The target is peptide deformylase from Synechococcus sp.

Target sequence: MARSFAQLARSAEKSSSSIAVPKEPLETAPLDIHTLGDDALRGDARRIGKVDERVRDLARDMLRSMYTASGIGLAAPQVGVHQQLLVIDLDFETPSTPPLVLINPEITTCSASVDTYEEGCLSIPGVYLDVVRPTAIQLSFRDEMGRPRTMKADGLMARCIQHEMDHLRGVLFVDRVTDAGGLKKELKDHGFLATDVRPITP

Starting minibinder sequence: FKMRSFEALVKRLVADNARFIIEALKEAGNEVFLRKIEKINRKVKNGEPLTEEEIDDFREILDYVILVLKSR

Folding the sequences together gives this model.
């Protein structure tokens, strides 16, 4: 079984040409991150037809905004752009490792096995709740240069990819929380409304 | 995606990858980092908090393992 960390490190070496942005937080992020209750978070993102410099500039701005908010993943709908673009960096304090850019991602296989782990979202600050997800996935995507890629992921990488891909369909992690009482309490404690959740039935 | 804290991220990465990291360090013959990651892994398994020094050690170990993998 390939480890997501080792897999990421090997991909970075082979692709050496990547989007490079400083990982240090800024005083002001280049993009505002929308929060729960904003309709910008709810809707299907469009496929990206041509991967060009405008798409790469958006990915760079998303990365700077993600690092500034101390996130490890961000989806374009969270910054008000309804395109199928994700950025992920599990090694955000390691300058020598490039981030992962996923364009038009599609899960081709997911494991029957699942696990439970707490998730948080830059769009729902302060809220952390358990979500059940498949433990491993295979996916196809295009990288920041438009090259077709495939990937096997497990562990935190698989979870992060699935979390970010949900944003491309207007799904938030709180929509997948099964503990209704815990969900309502945590949302209220952080200034959010349970009525803004759109529960997903497995 | 956001982790509750940087320590939570480190603990999750250790839990997911310790066996692989240990194997890479053994192959590289880095006994200092091997002892450090084995201590960190035990603390994570036991639910013990990590010190700032141990978190810094983990970051150094990751950088080293990435460099070793790039040299293959």
């Amino acid at each position: 079984m390939a480890r997501s960390f080792a897999q990421l490190a090997r991909s970075a070496e082979k692709s050496s040409s990547s989007i490079a942005v400083p990982k240090e937080p800024l005083e002001t992020a280049p993009l505002d991150i929308h929060t729960l209750g904003d309709d910008a978070l709810r809707g299907d993102a469009r496929r990206i037809g041509k991967v060009d410099e405008r798409v790469r500039d958006l990915a760079r701005d998303m990365l700077r905004s993600m690092y500034t908010a101390s996130g490890i993943g961000l989806a374009a709908p969270q910054v008000g752009v309804h395109q199928q673009l994700l950025v992920i960096d599990l090694d955000f304090e390691t300058p020598s490792t490039p981030p992962l850019v996923l364009i038009n991602p599609e899960i081709t296989t997911c494991s029957a096995s699942v696990d439970t782990y707490e998730e948080g979202c830059l769009s729902i600050p302060g809220v952390y709740l358990d979500v059940v997800r498949p433990t491993a996935i295979q996916l196809s995507f295009r990288d920041e240069m438009g090259r077709p890629r495939t990937m096997k992921a497990d562990g935190l990488m698989a979870r992060c990819i699935q979390h970010e891909m949900d944003h491309l369909r207007g799904v938030l992690f709180v929509d997948r929380v099964t503990d209704a009482g815990g969900l309502k309490k945590e949302l209220k404690d952080h200034g959010f409304l349970a009525t803004d959740v759109r529960p997903i039935t497995p | 995606f956001k982790m509750r804290s940087f320590e939570a991220l480190v603990k999750r990465l250790v839990a997911d990858n310790a066996r692989f990291i240990i194997e890479a360090l053994k192959e590289a013959g880095n006994e200092v980092f091997l002892r450090k990651i084995e201590k960190i892994n035990r603390k994570v398994k036991n639910g013990e908090p990590l010190t700032e020094e141990e978190i810094d050690d983990f970051r150094e170990i990751l950088d080293y393992v990435i460099l070793v993998l790039k040299s293959r």

All structures and binding outcomes described here were predicted by computation, and none came from an experiment.

The first trial changed the binder from F to M at position 1 and from N to Y at position 17, and the predicted strength of binding persisted. M1 kept the backbone hydrogen bonds to target I72, G73 and E164, and all the packing of F1 except against target L156. N17 had only grazed the target, whereas Y17 hydrogen-bonded to the backbone of target D154, L156 and M157. Those bonds brought no net benefit, and the starting design remained the current lead.

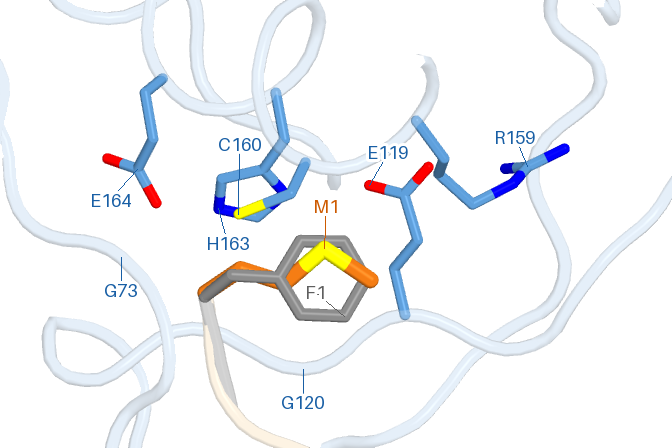
F to M at position 1, with the old side chain gray, the new one orange and target residues, including E119, H163 and E164, blue. Dashes in these pictures mark polar contacts in a single prediction; the text goes by what most predictions agree on, which may be fewer bonds.

In trial 2, the binder carrying I to Y at position 66 outperformed the current lead in predicted binding. From the third helix, I66 had rested on target F5 and A9. The longer tyrosine kept A9 and reached target loop residues S96, T97 and P98, while binder D63 and L67 also engaged S96. Spanning the target's helix and loop probably explained the gain, and this variant became the current lead.

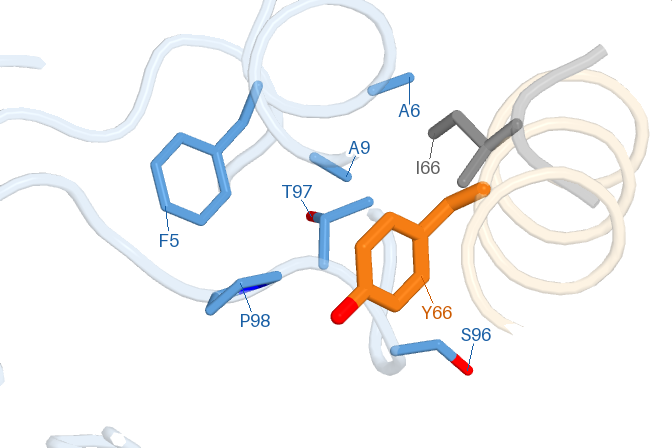
I to Y at position 66, with target F5, A9, S96, T97 and P98.

Trial 3, L to V at position 62, seemed to leave modelled complex formation unaffected. One turn back along the same helix, L62 had only brushed target D91 and T94. Valine packed against target F5 and T94, but binder L67 left target S96. The change was not kept.

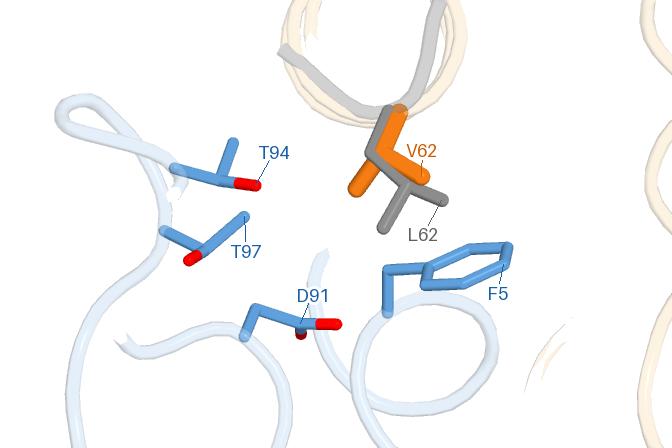
L to V at position 62, near target F5, D91 and T94.

With K to V at position 2 in trial 4, the computed affinity held steady. Valine gave up the lysine's hydrogen bond to the backbone of target A69 and added packing against target G71, G120 and C121. The main-chain bond to target G120 survived, which suggested that the backbone mattered more here than the side chain.

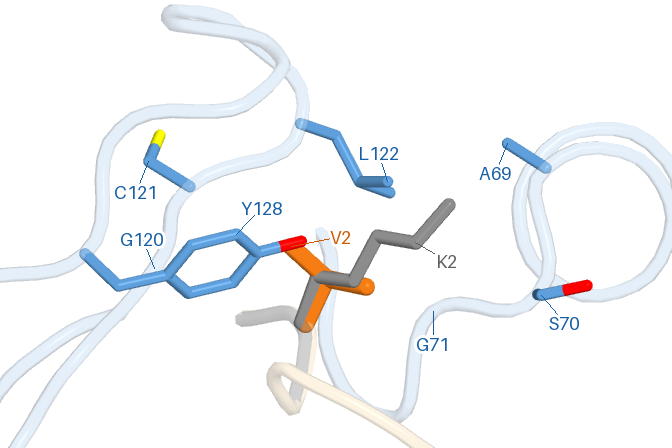
K to V at position 2, with target A69, G120, C121 and L122.

Trial 5 made F to M at position 1 alone, and binding was expected to be on par with the current lead. Methionine again lost target L156 but kept the backbone bonds and lay against target I72, E119, R159, C160 and H163. A flexible hydrophobic chain apparently filled this pocket about as well as a ring.

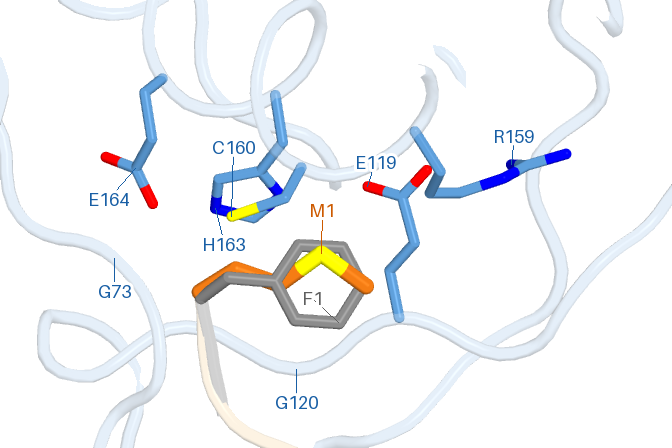
F to M at position 1, among target E119, R159, C160 and H163.

Trial 6 was L to Y at position 13, and the prediction, in a word, was worse. L13, on the first helix, had leaned on target L90. Tyrosine kept that and added packing and hydrogen bonds with target F5 and D91, but binder F1 lost target L156 and binder L9 lost target I72. The bulkier ring may have shifted the helix, or its hydroxyl may have been costly to bury.

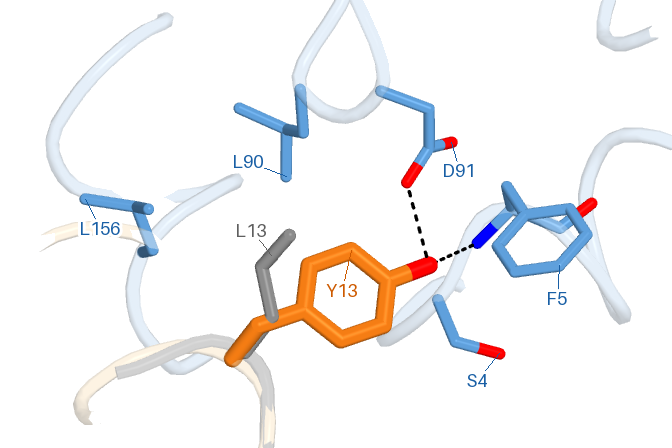
L to Y at position 13, beside target F5, L90 and D91.

For D to Y at position 16 in trial 7, the predicted strength of binding shrank sharply. D16, also on the first helix, had sat against target G155 and hydrogen-bonded to the backbone of target L156. Y16 lost that bond, though it still touched G155 and its own backbone bonded to target R3. A short carboxylate probably suited this stretch of target backbone far better than a large ring.

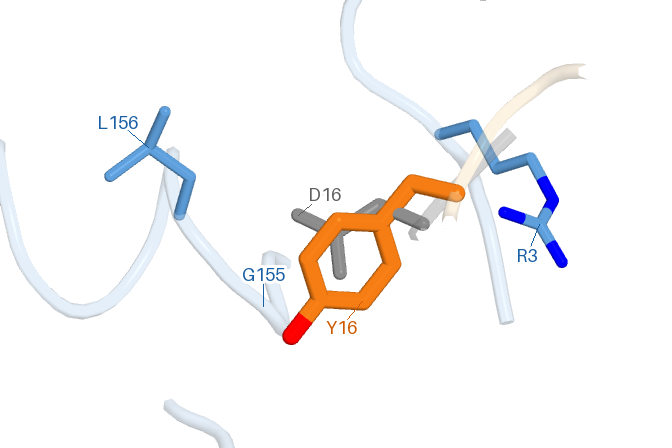
D to Y at position 16, with target R3, G155 and L156.

The binder in trial 8 carried F to M at position 1 and K to V at position 2, and it matched the current lead in modelled binding. Each residue behaved as it had alone, preserving the main-chain bonds to target I72, G73, G120 and E164. The pair offered nothing extra and was set aside.

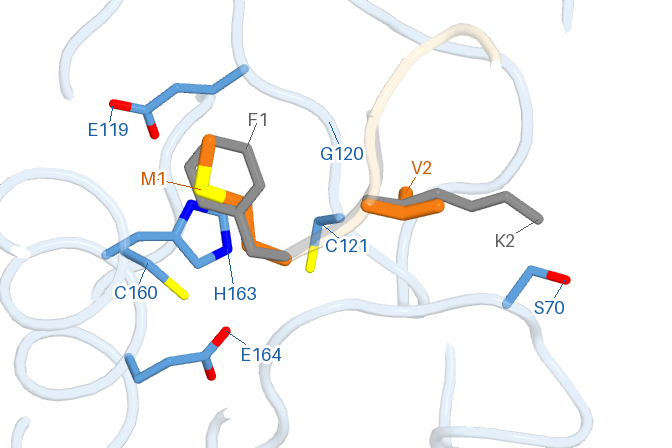
F to M at position 1 and K to V at position 2, with target E119, G120, H163 and E164.

Relative to the current lead, R to V at position 4 in trial 9 was predicted to disfavor complex formation. R4, in the N-terminal loop, had formed a salt bridge with target E118 and lain against target Y128. Valine kept only the latter contact, and farther away binder R59 lost its salt bridge to target E93. The missing charge or the effect of a beta-branched residue on the loop could have been responsible, and this trial could not separate them.

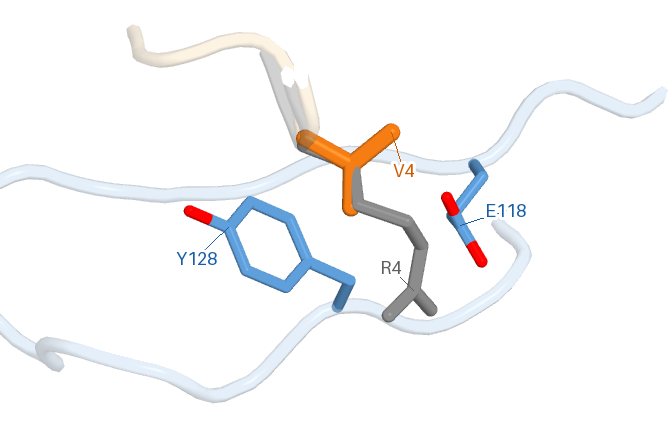
R to V at position 4, next to target E118 and Y128.

For L to E at position 69 in trial 10, the predicted affinity stayed level. Near the end of the third helix, glutamate kept the leucine's packing against target R10 and added a salt bridge to it. Such ion pairs often gain little, because both charges must give up favorable contacts with water.

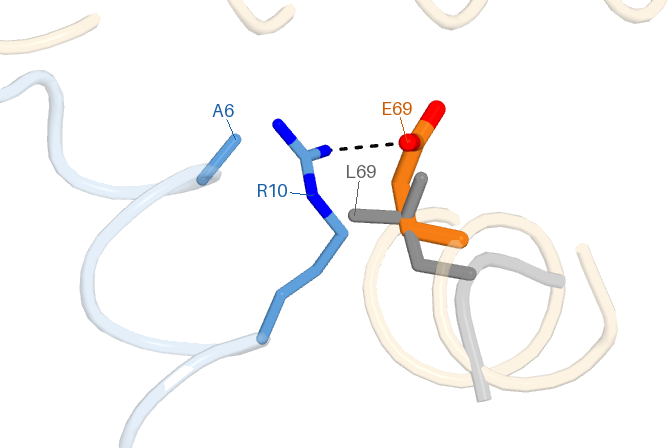
L to E at position 69, with target A6 and R10.

Trial 11 combined M to L at position 3 with R to W at position 59, and the expected binding was comparable to that of the current lead. M3 had packed against target I72, Y117 and L156, which leucine merely skimmed. W59 traded the salt bridge with target E93 for broader packing across target D91, E93 and T94. The changes may have offset each other, or both may have mattered little.

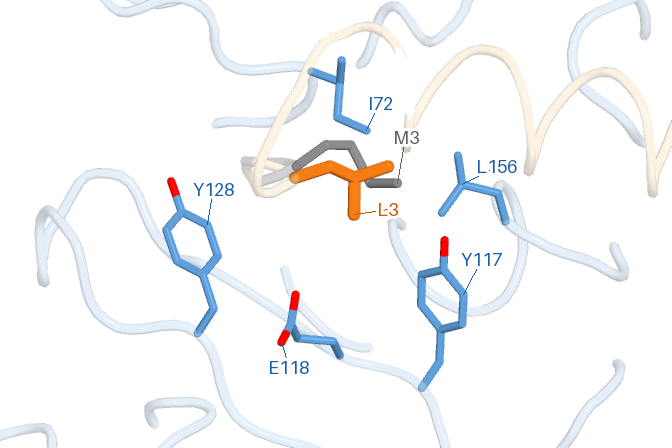
M to L at position 3, near target I72, Y117 and L156.

For trial 12, R to Y at position 12, my one-word summary of the prediction was worse. Tyrosine kept the packing against target Y117 and L156 and removed a positive charge close to target R159, which should have helped. However, it hydrogen-bonded to the backbone of target L156, and binder D16 lost its own bond there. That echoed trial 7 and suggested that displacing the aspartate was costly.

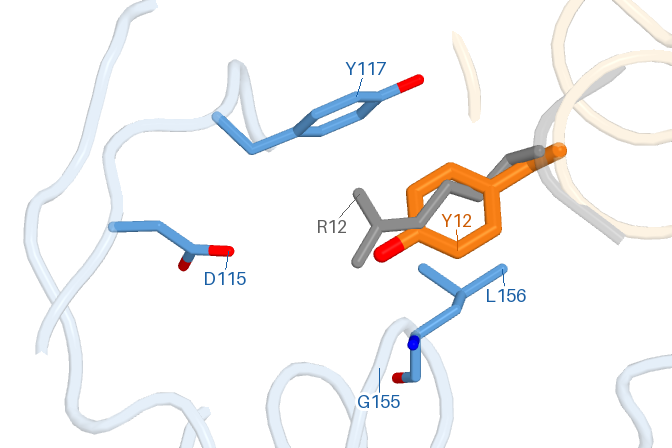
R to Y at position 12, with target Y117, G155 and L156.

With K to L at position 2 in trial 13, the computed strength of binding persisted. Leucine lost the bond to target A69, retained the main-chain bond to target G120, and spread over target C121, L122 and Y128. Elsewhere, binder F6 came away from target F92 and E93 with no evident net cost.

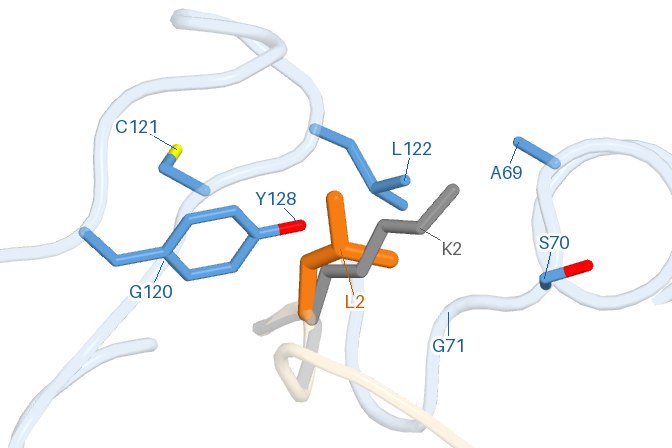
K to L at position 2, among target G120, C121, L122 and Y128.

In trial 14, the binder with K to T at position 2 equalled the current lead in predicted binding. Threonine hydrogen-bonded to the target backbone at S70 instead of A69 and packed much as leucine had. Charged, hydrophobic and small polar residues had now all served here, each keeping the backbone pairing with target G120.

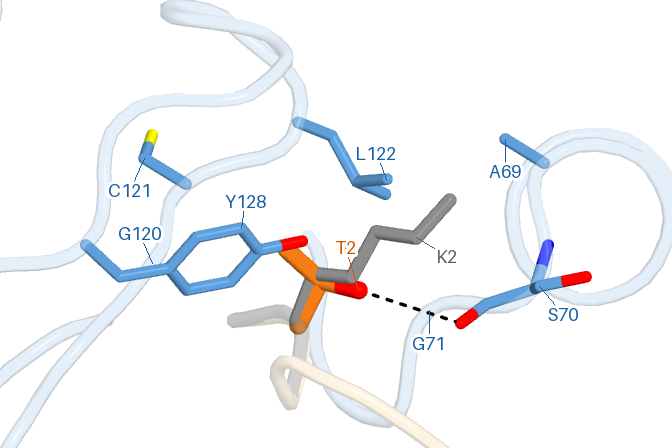
K to T at position 2, with target A69, S70, G120 and L122.

Trial 15 paired F to M at position 1 with F to Y at position 58, and together they seemed to favor modelled complex formation slightly. M1 sat as it had in earlier trials. On the third helix, F58 had made no lasting target contact, while Y58 just reached target D91, against which binder L62 now packed. Since methionine alone had been neutral, the tyrosine probably contributed, by itself or with M1, though so light a contact explained little. Both changes entered the current lead.

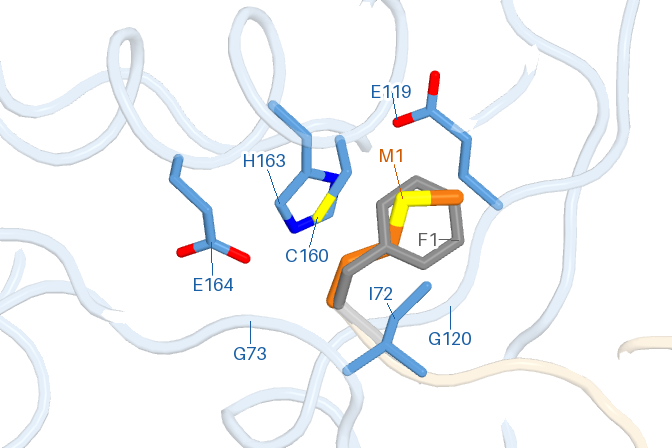
F to M at position 1, with target I72, G73, H163 and E164.

For F to R at position 6 in trial 16, the predicted affinity improved. Early in the first helix, F6 had rested on target F92 and E93. Arginine gave up F92 but still lay along E93 and formed a salt bridge with it. With no other contacts changing, matching that acidic side chain was the likely source of the gain. This variant became the current lead.

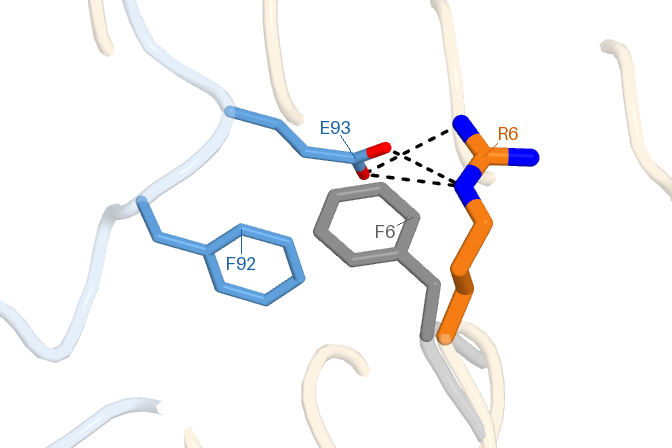
F to R at position 6, beside target F92 and E93.

Trial 17, R to Q at position 72, was expected to bind on par with the current lead. The C-terminal arginine had no stable partner in that design, and glutamine only grazed target R10. This end of the binder seemed too peripheral for its charge to matter much.

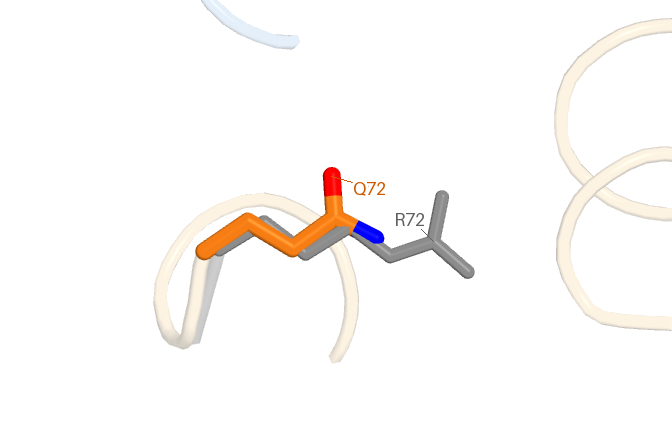
R to Q at position 72, with no target residue near enough to be drawn.

Trial 18 was R to L at position 4, and the computed verdict, in a word, was neutral. Like valine, leucine kept target Y128 and lost the salt bridge to target E118, so that loss alone could not explain trial 9. Leucine, longer and unbranched at its beta carbon, may have fitted the loop and covered Y128 better, although the two changes were made on different leads.

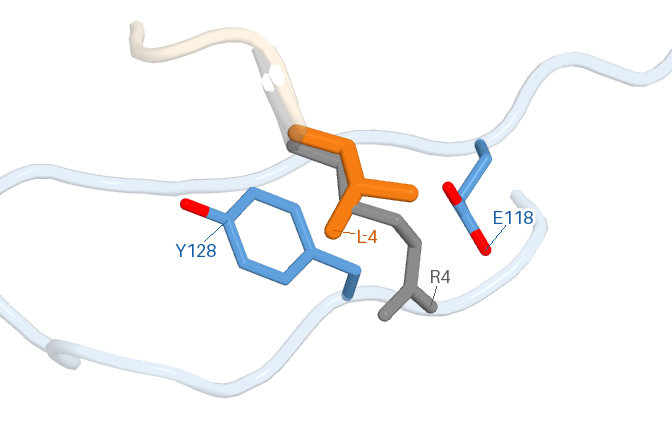
R to L at position 4, with target E118 and Y128.

With K to F at position 70 in trial 19, the predicted strength of binding was about unchanged. K70 had no persistent target contact in the current lead, while phenylalanine settled against target A9 and R10. Binder F20 and L62 meanwhile lost target F5 and T94, respectively, perhaps cancelling any benefit. The change was not carried forward.

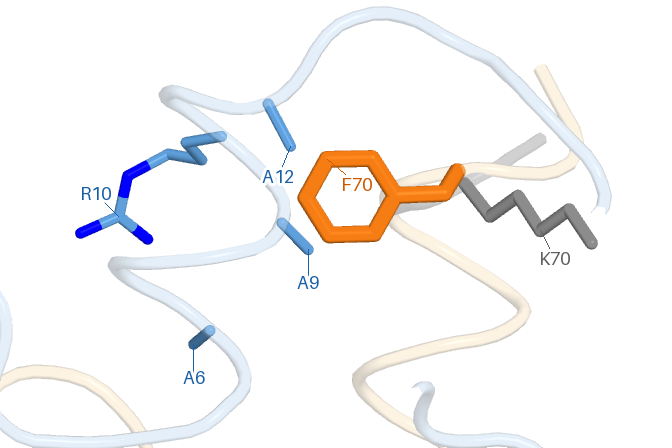
K to F at position 70, near target A6, A9, R10 and A12.

The best design overall came from trial 16 and was predicted to bind far better than the start. It carried F to M at position 1, F to R at position 6, F to Y at position 58 and I to Y at position 66.

Final sequence: MKMRSREALVKRLVADNARFIIEALKEAGNEVFLRKIEKINRKVKNGEPLTEEEIDDYREILDYVYLVLKSR

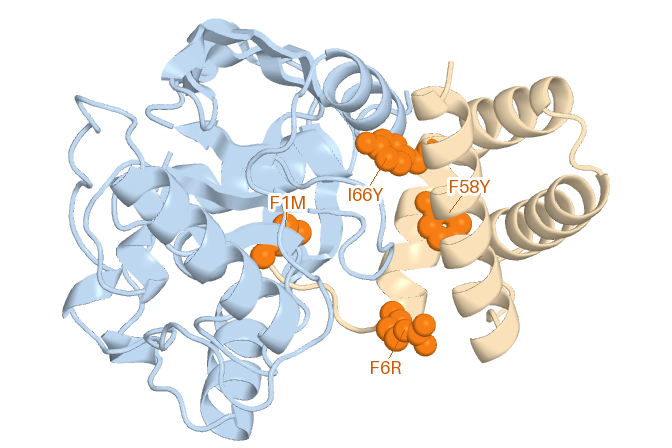
The whole final complex, with the target pale blue, the binder pale orange and the side chains that differ from the start as orange spheres.

The predictions favored a binder whose N-terminal backbone hydrogen-bonded to target I72, G73, G120 and E164, with a sizeable hydrophobic residue, M or F, at position 1. Position 2 accepted varied side chains, while position 4 did well with R or L against target Y128. On the first helix, they favored arginine at position 6 to pair with target E93, arginine over tyrosine at 12, leucine at 13 against target L90, and especially aspartate at 16 for the backbone of target L156. On the third helix, they preferred tyrosine at position 66, reaching from target A9 to the loop of S96 to P98, with perhaps a small benefit from tyrosine at 58.

The choices to avoid were valine at position 4 and tyrosine at 12, 13 and above all 16. Added contacts at binder positions 69 and 70 left predicted binding about where it was, and even new hydrogen bonds did not prevent a decline when existing contacts along the first helix were disturbed.